# Designing an antibody Fv against a DUF6514 family protein

Target, a DUF6514 family protein: MSGNDAHSSGHTYQYELYQMASAGSSSPYGILGRERLGGAWATVAVIAAFSDNREAVMRLAEKCTDLQLSPGQLLDVVSDFIAQESMDAPSRRKRGTQ

Starting heavy (HC) and light (LC) chains, each numbered sequentially: VH: EVQLVESGGGLVKPGGSLRLSCAASGFTFRKYGMNWVRQAPGKGLEWVSYIDFDGDTTYYADTVKGRFTISRDNAKNSLYLQMNSLRAEDTAVYYCARRRSSDVVWGQGTTVTVSS VL: DIVMTQSPDSLAVSLGERATINCKSSQSLDLPPLGISILTWFQQKPGQPPKLLIYWASNRASGVPDRFSGSGSGTDFTLTISSLQAEDVAVYYCQNTGPGSHTFGQGTKLEIK

Folding the sequences together gives this model.
Amino acid sequence: MSGNDAHSSGHTYQYELYQMASAGSSSPYGILGRERLGGAWATVAVIAAFSDNREAVMRLAEKCTDLQLSPGQLLDVVSDFIAQESMDAPSRRKRGTQ
Amino acid sequence: EVQLVESGGGLVKPGGSLRLSCAASGFTFRKYGMNWVRQAPGKGLEWVSYIDFDGDTTYYADTVKGRFTISRDNAKNSLYLQMNSLRAEDTAVYYCARRRSSDVVWGQGTTVTVSS
Amino acid sequence: DIVMTQSPDSLAVSLGERATINCKSSQSLDLPPLGISILTWFQQKPGQPPKLLIYWASNRASGVPDRFSGSGSGTDFTLTISSLQAEDVAVYYCQNTGPGSHTFGQGTKLEIK
Repeated sequence: MSGNDAHSSGHTYQYELYQMASAGSSSPYGILGRERLGGAWATVAVIAAFSDNREAVMRLAEKCTDLQLSPGQLLDVVSDFIAQESMDAPSRRKRGTQ
Repeated sequence: EVQLVESGGGLVKPGGSLRLSCAASGFTFRKYGMNWVRQAPGKGLEWVSYIDFDGDTTYYADTVKGRFTISRDNAKNSLYLQMNSLRAEDTAVYYCARRRSSDVVWGQGTTVTVSS
Repeated sequence: DIVMTQSPDSLAVSLGERATINCKSSQSLDLPPLGISILTWFQQKPGQPPKLLIYWASNRASGVPDRFSGSGSGTDFTLTISSLQAEDVAVYYCQNTGPGSHTFGQGTKLEIK
């Protein structure tokens, strides 16, 4: 029994921040996707270590969950996220962390 | 069937405004970023604008910055392009396109003609 | 905006022969964390919207014949048609989908020699 899905009975997919314990990467944060299969959650996608911005990756995972993003679309979404980070990083306007 | 249908094109004088619409059906619109792309008669494809799936990120081609505004209404499965201060060089067929690397879907286009 | 430059502007190739179209970007299109390049190839025939051929530089889209292939990374990319068929007469475009702009190359017109 998955103890965490009683109140999300409409969801088929969940996405969350992922970080391997053996970090040393300058961009340690990734995203993990799970699918509800036969009453249990199974990991069906992992894209590791693509960002140094923990809060932005957490917000992305929340959006993917709210939208019920299928795992086959995750790479497109993450590639757009990385592309936007690359644009922001070289010419960032020095905004504070929010 | 996945479909994108553009509307709102027409003839307009230089300096005028038009609002283009793109109606999406057959897929979950709010999961996709969207592009506007135009093609002037006898010319190549020119990217115009991009909006991400929830509307937080927008990009504009240098040739349209400050004049065009992309927007979306996910509740209505609709994409929009507000075009202001139109110029003769904006004359083109305007396509909306669903952004997904492995499966890009295009509309049939709507024609904008900017002429005195 | 990222500038995409195709070469040649036009190309005539005999049926059954190899056609090669090059695309160069003003900035790298690589996304190192993912090991992909965000470069797309389209085919467009007169009176039709563009058709996706290749995504992420080298991945053939569904329904695209095996004779089409893409290669390259960084700033230099190539579309190859290994054995030209009559239905391949079209204009071919590369597109970047990178940060800030999703610009196209100017196009390469492919004709039968």

All structures and outcomes here are computed predictions, untested by experiment.

## HC Arg99Pro

Problem: What does proline do at this CDR-H3 position?

Solution: HC Arg99Pro is expected to reduce affinity. Arginine forms a salt bridge with target Asp80, and the variant cannot be placed reliably. Lost charge or a constrained backbone could be responsible. The starting design remains the template.

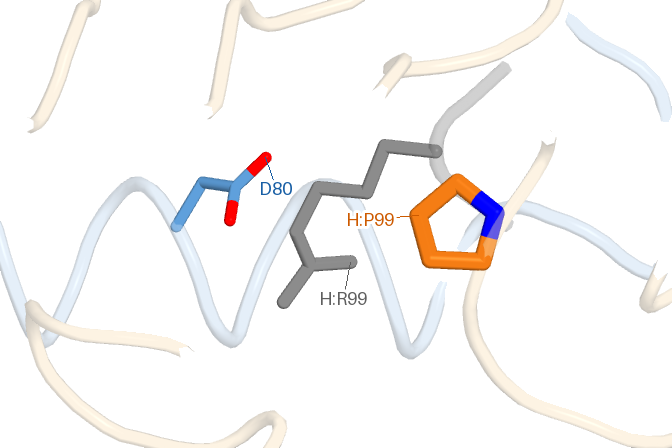
HC Arg99Pro beside target Asp80, with the old side chain gray, the new orange and target residues blue. In every panel, a dashed line is a polar contact in that particular model; the text counts only contacts that most of the models share.

## HC Ser101Tyr + LC Pro33Leu

Problem: How do larger residues fare in CDR-H3 and CDR-L1?

Solution: Predicted affinity is lower. In the template, HC Ser101 grazes target Asp76 and LC Pro33 rests against target Phe50. The variant's binding mode is uncertain, and neither mutation can be blamed alone.

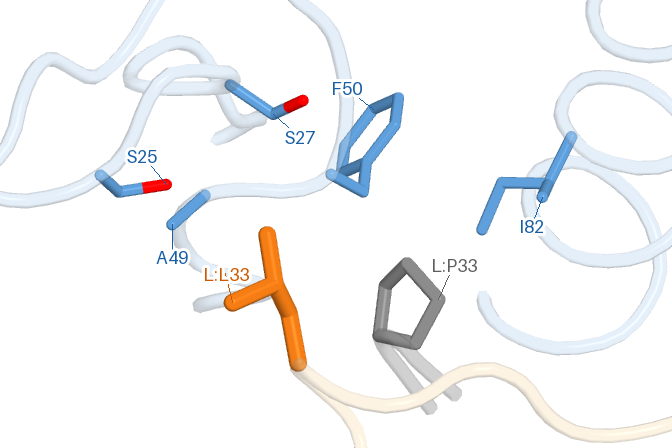
LC Pro33Leu with target Ala49, Phe50 and Ile82.

## HC Ser101Val

Problem: What about valine alone at HC position 101?

Solution: This mutation is expected to hurt. No dependable pose emerges, though a branched, nonpolar group may suit the surroundings of target Asp76 less well than serine.

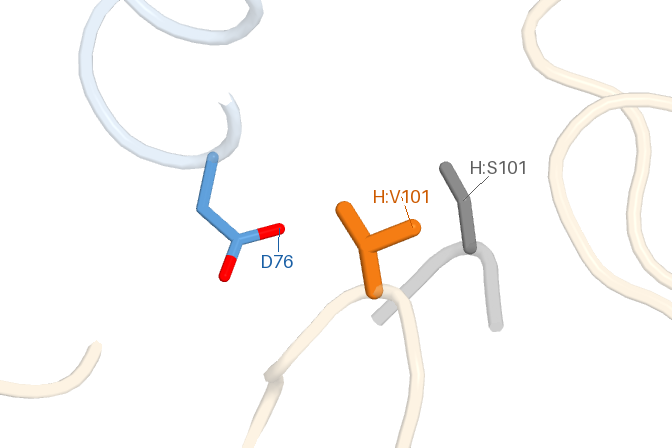
HC Ser101Val with target Asp76.

## HC Thr57Ser + HC Arg100Leu

Problem: What follows when CDR-H2 loses a methyl group and CDR-H3 a charge?

Solution: The variant is a better predicted binder and becomes the template. HC Ser57 hydrogen-bonds to target Gln84, where threonine only packed. HC Leu100 lies against target Gln73, giving up arginine's salt bridge to target Asp76.

The pose shifts: HC Lys31 and Tyr32 make new contacts with target Gln73, HC Phe53 reaches target Val77, and LC Leu31 leaves target Ile82. The new fit apparently outweighs the lost bridge, although each mutation's share is unknown.

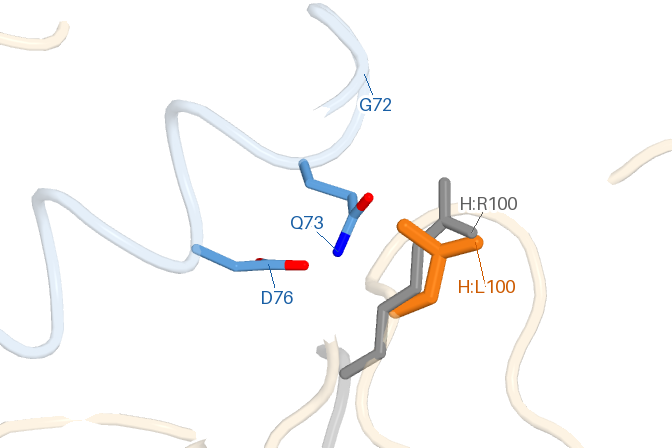
HC Arg100Leu with target Gly72, Gln73 and Asp76.

## LC Ile38Thr

Problem: Does a smaller, polar residue suit this CDR-L1 site?

Solution: LC Ile38Thr is expected to enhance affinity and is carried forward. Isoleucine only brushes target Ser79, and threonine makes no consistent contact, so the contacts leave the gain unexplained.

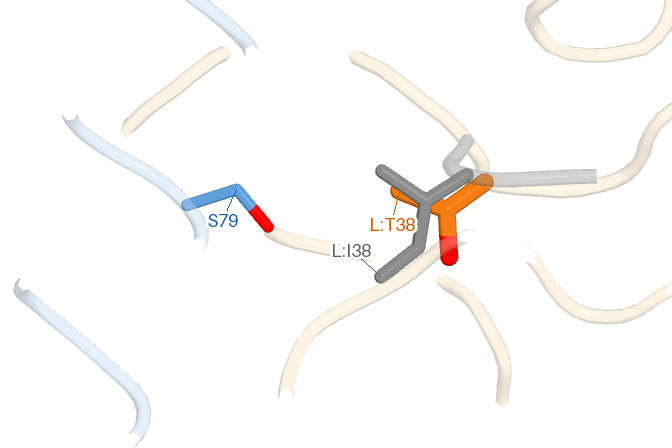
LC Ile38Thr with target Ser79.

## HC Tyr50Asn + LC Pro33Val

Problem: What happens when rings in CDR-H2 and CDR-L1 are replaced?

Solution: Predicted affinity is much lower. HC Tyr50 both packs against and hydrogen-bonds to target Asp80, whereas the shorter asparagine holds no contact. LC Val33 still meets target Phe50, which suggests, without proving, that losing tyrosine matters more.

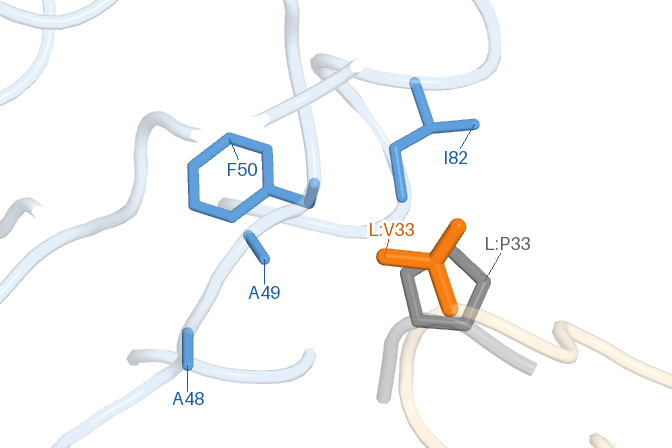
LC Pro33Val with target Ala48, Ala49, Phe50 and Ile82.

## HC Tyr50Lys

Problem: How does lysine compare with that tyrosine?

Solution: HC Tyr50Lys gives a poorer predicted binder. Despite its complementary charge, lysine replaces neither the hydrogen bond nor the packing with target Asp80. Added packing between HC Asp54 and target Lys63 does not compensate.

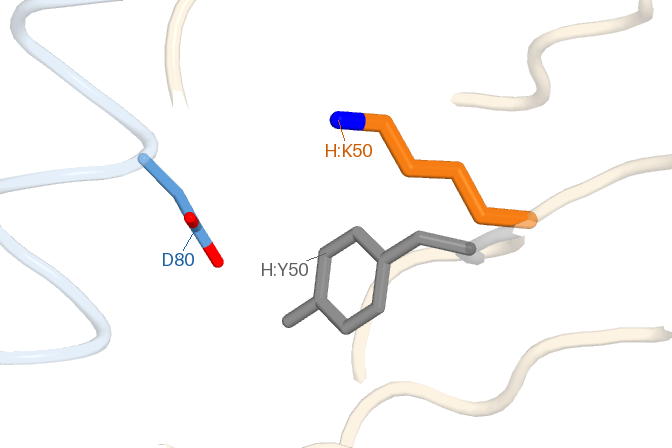
HC Tyr50Lys with target Asp80.

## HC Arg99Pro on the updated template

Problem: How does this CDR-H3 proline fare with leucine as its neighbor?

Solution: It is expected to reduce affinity sharply. The salt bridge to target Asp80 is again removed, and again the pose is unresolved. Two backgrounds now favor arginine over proline.

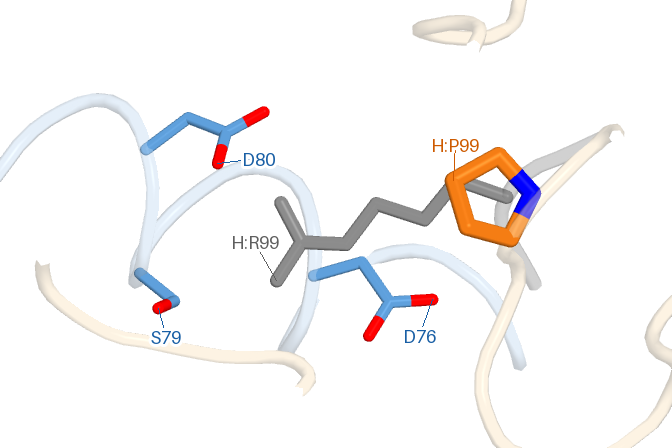
HC Arg99Pro, laid onto the template's pose, with target Asp76, Ser79 and Asp80.

## HC Asp54Phe + LC Pro99Val

Problem: What comes of an aromatic ring in CDR-H2 and valine in CDR-L3?

Solution: The pair is expected to help, and both join the template. HC Asp54 formed a salt bridge with target Lys63; phenylalanine instead nestles among target Leu60, Lys63, Cys64, Leu67 and Val77. Covering this largely hydrophobic helical patch plausibly drives the gain.

Nearby, HC Arg30 and Phe53 release target Leu67, and HC Phe53 meets target Asp76. LC Val99 loses proline's contact with target Ala83.

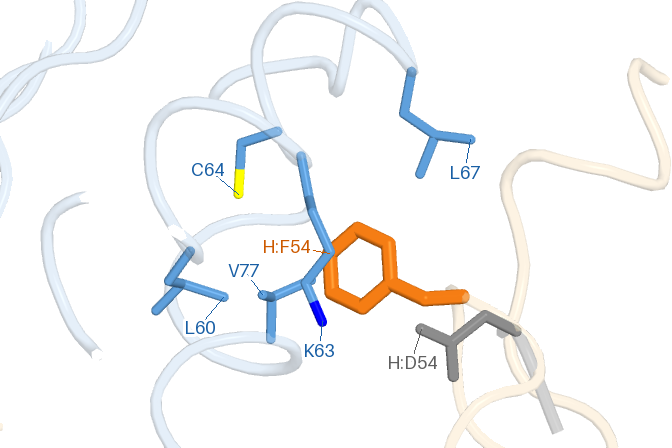
HC Asp54Phe with target Leu60, Lys63, Cys64, Leu67 and Val77.

## HC Phe54Asp + HC Ser101Ala

Problem: What if aspartate returns while CDR-H3 loses a hydroxyl?

Solution: The result is a far poorer predicted binder. HC Asp54 regains its bridge to target Lys63 but gives up the ring's broad packing. HC Ala101 keeps the backbone hydrogen bond that serine now makes to target Asp76, but loses the side-chain one. Both losses may contribute.

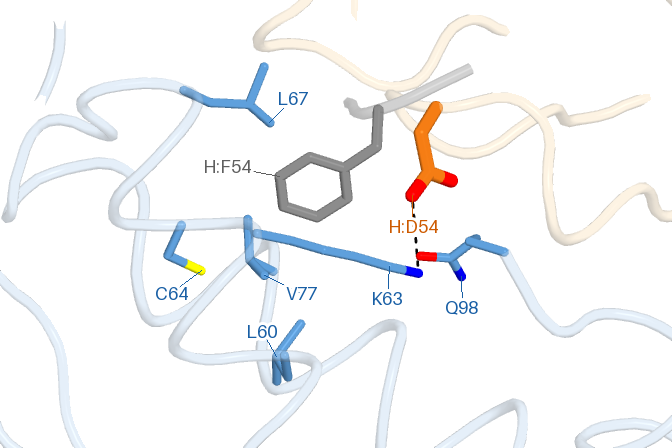
HC Phe54Asp with target Leu60, Lys63, Cys64, Leu67 and Val77.

## HC Tyr59Phe + LC Gly98Lys

Problem: What is the effect of removing a CDR-H2 hydroxyl and adding a CDR-L3 charge?

Solution: Predicted affinity is essentially unchanged, so the template stays. HC Phe59 retains packing with target Met87 but loses the hydrogen bond to target Gln84. LC Lys98, like glycine, only skims target Ala83. The hydrogen bond seems dispensable, unless the mutations offset each other.

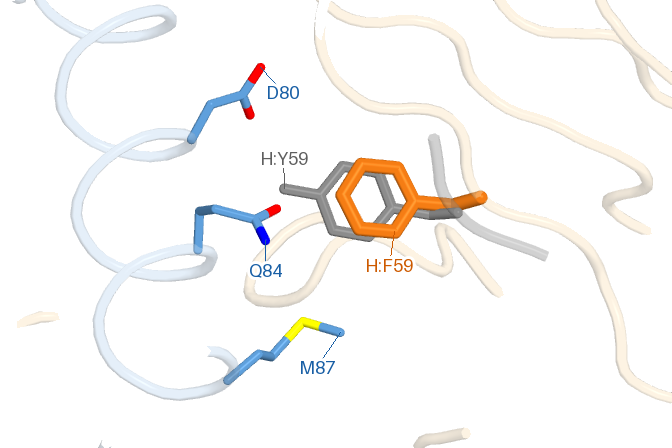
HC Tyr59Phe with target Asp80, Gln84 and Met87.

## HC Leu100His + LC Thr38Gln

Problem: Do histidine in CDR-H3 and glutamine in CDR-L1 suit this surface?

Solution: Together they are expected to hurt. HC His100 exchanges leucine's packing against target Gln73 for a glancing contact with target Asp76. LC Gln38 hydrogen-bonds to target Ser79, which threonine scarcely reaches. The lost packing may outweigh the new bond.

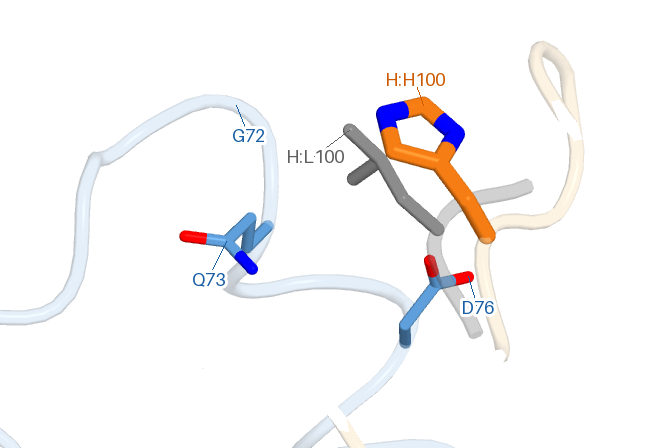
HC Leu100His with target Gly72, Gln73 and Asp76.

## HC Tyr50Arg

Problem: Does arginine behave differently from lysine at this CDR-H2 site?

Solution: Predicted affinity is again lower. Arginine does not take over tyrosine's hold on target Asp80, and HC Tyr59 loses target Met87. All three replacements lack a stable contact, suggesting that tyrosine's ring positions its hydroxyl particularly well.

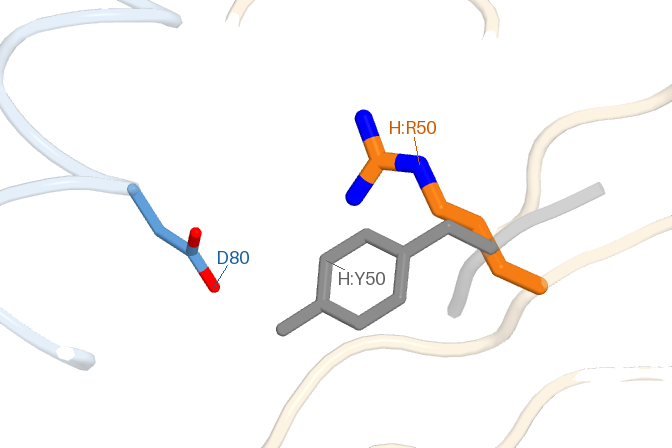
HC Tyr50Arg with target Asp80.

## HC Lys31Asp

Problem: What does reversing a CDR-H1 charge do?

Solution: HC Lys31Asp is expected to reduce affinity greatly. Lysine lies along target Gln68 and hydrogen-bonds to its backbone. Aspartate keeps only its own backbone bond to target Gln73, and HC Leu100 also loses its packing there. Lysine's reach and hydrogen-bond donor probably both matter.

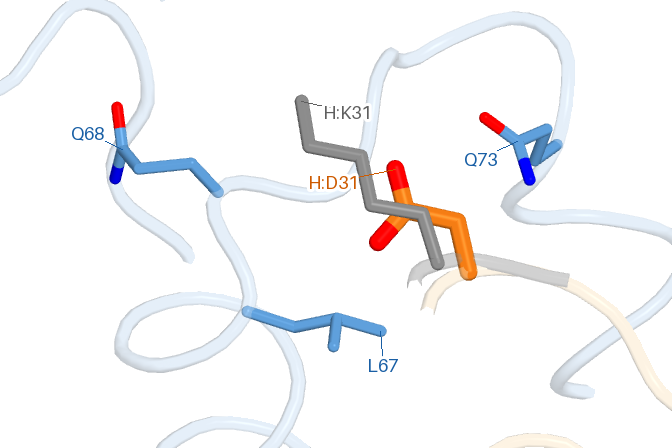
HC Lys31Asp with target Leu67, Gln68 and Gln73.

## HC Tyr32Ser + LC Gly98Phe

Problem: What if CDR-H1 gives up an aromatic ring and CDR-L3 acquires one?

Solution: This variant is a poorer predicted binder. HC Ser32 hardly reaches target Gln73, against which tyrosine packed. LC Phe98 gains packing with target Ala83, but HC Tyr50 and Tyr59 lose theirs with target Asp80 and Met87. The two mutations' effects cannot be separated.

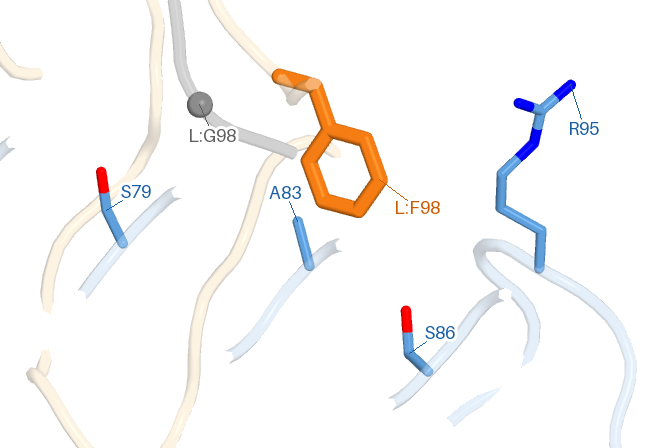
LC Gly98Phe with target Ser79, Ala83, Ser86 and Arg95.

## The resulting design

The best design overall: VH: EVQLVESGGGLVKPGGSLRLSCAASGFTFRKYGMNWVRQAPGKGLEWVSYIDFFGDSTYYADTVKGRFTISRDNAKNSLYLQMNSLRAEDTAVYYCARRLSSDVVWGQGTTVTVSS VL: DIVMTQSPDSLAVSLGERATINCKSSQSLDLPPLGISTLTWFQQKPGQPPKLLIYWASNRASGVPDRFSGSGSGTDFTLTISSLQAEDVAVYYCQNTGVGSHTFGQGTKLEIK

It carries HC Asp54Phe + HC Thr57Ser + HC Arg100Leu + LC Ile38Thr + LC Pro99Val. Its predicted affinity is much higher than the starting design's, and its interface is modelled with moderate confidence.

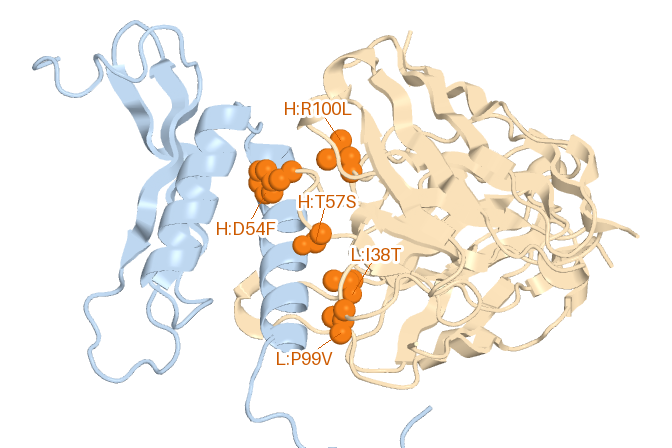
The final complex, with the target pale blue, the binder pale orange and mutated side chains as orange spheres.

## What this target wants

The predictions favor an interface carried mainly by HC. Phenylalanine at HC 54 covers the hydrophobic patch around target Leu60, Leu67 and Val77, beside HC Phe53, while HC Asp56 pairs with target Lys63. The acidic target residues Asp76 and Asp80 favor well-placed hydrogen-bond donors: HC Tyr50, Arg99 and Ser101. Around target Gln68 and Gln73, the preferred residues are a long donor, HC Lys31, and the packing side chains of HC Tyr32 and Leu100.

HC Ser57 and Tyr59 meet target Gln84, though the tyrosine's hydroxyl may be optional. LC adds nonpolar contacts, with Pro33 on target Phe50 and the never-varied Leu34 and Trp56 around target Leu75.

The predictions argue against proline at HC 99, aspartate at HC 31, bulkier residues at HC 101, and replacing HC Tyr50, even with a positive charge. Salt bridges deserve individual judgment: the variants trading them for packing at HC 54 and 100 are better predicted binders, while those removing the one at HC 99 are poorer.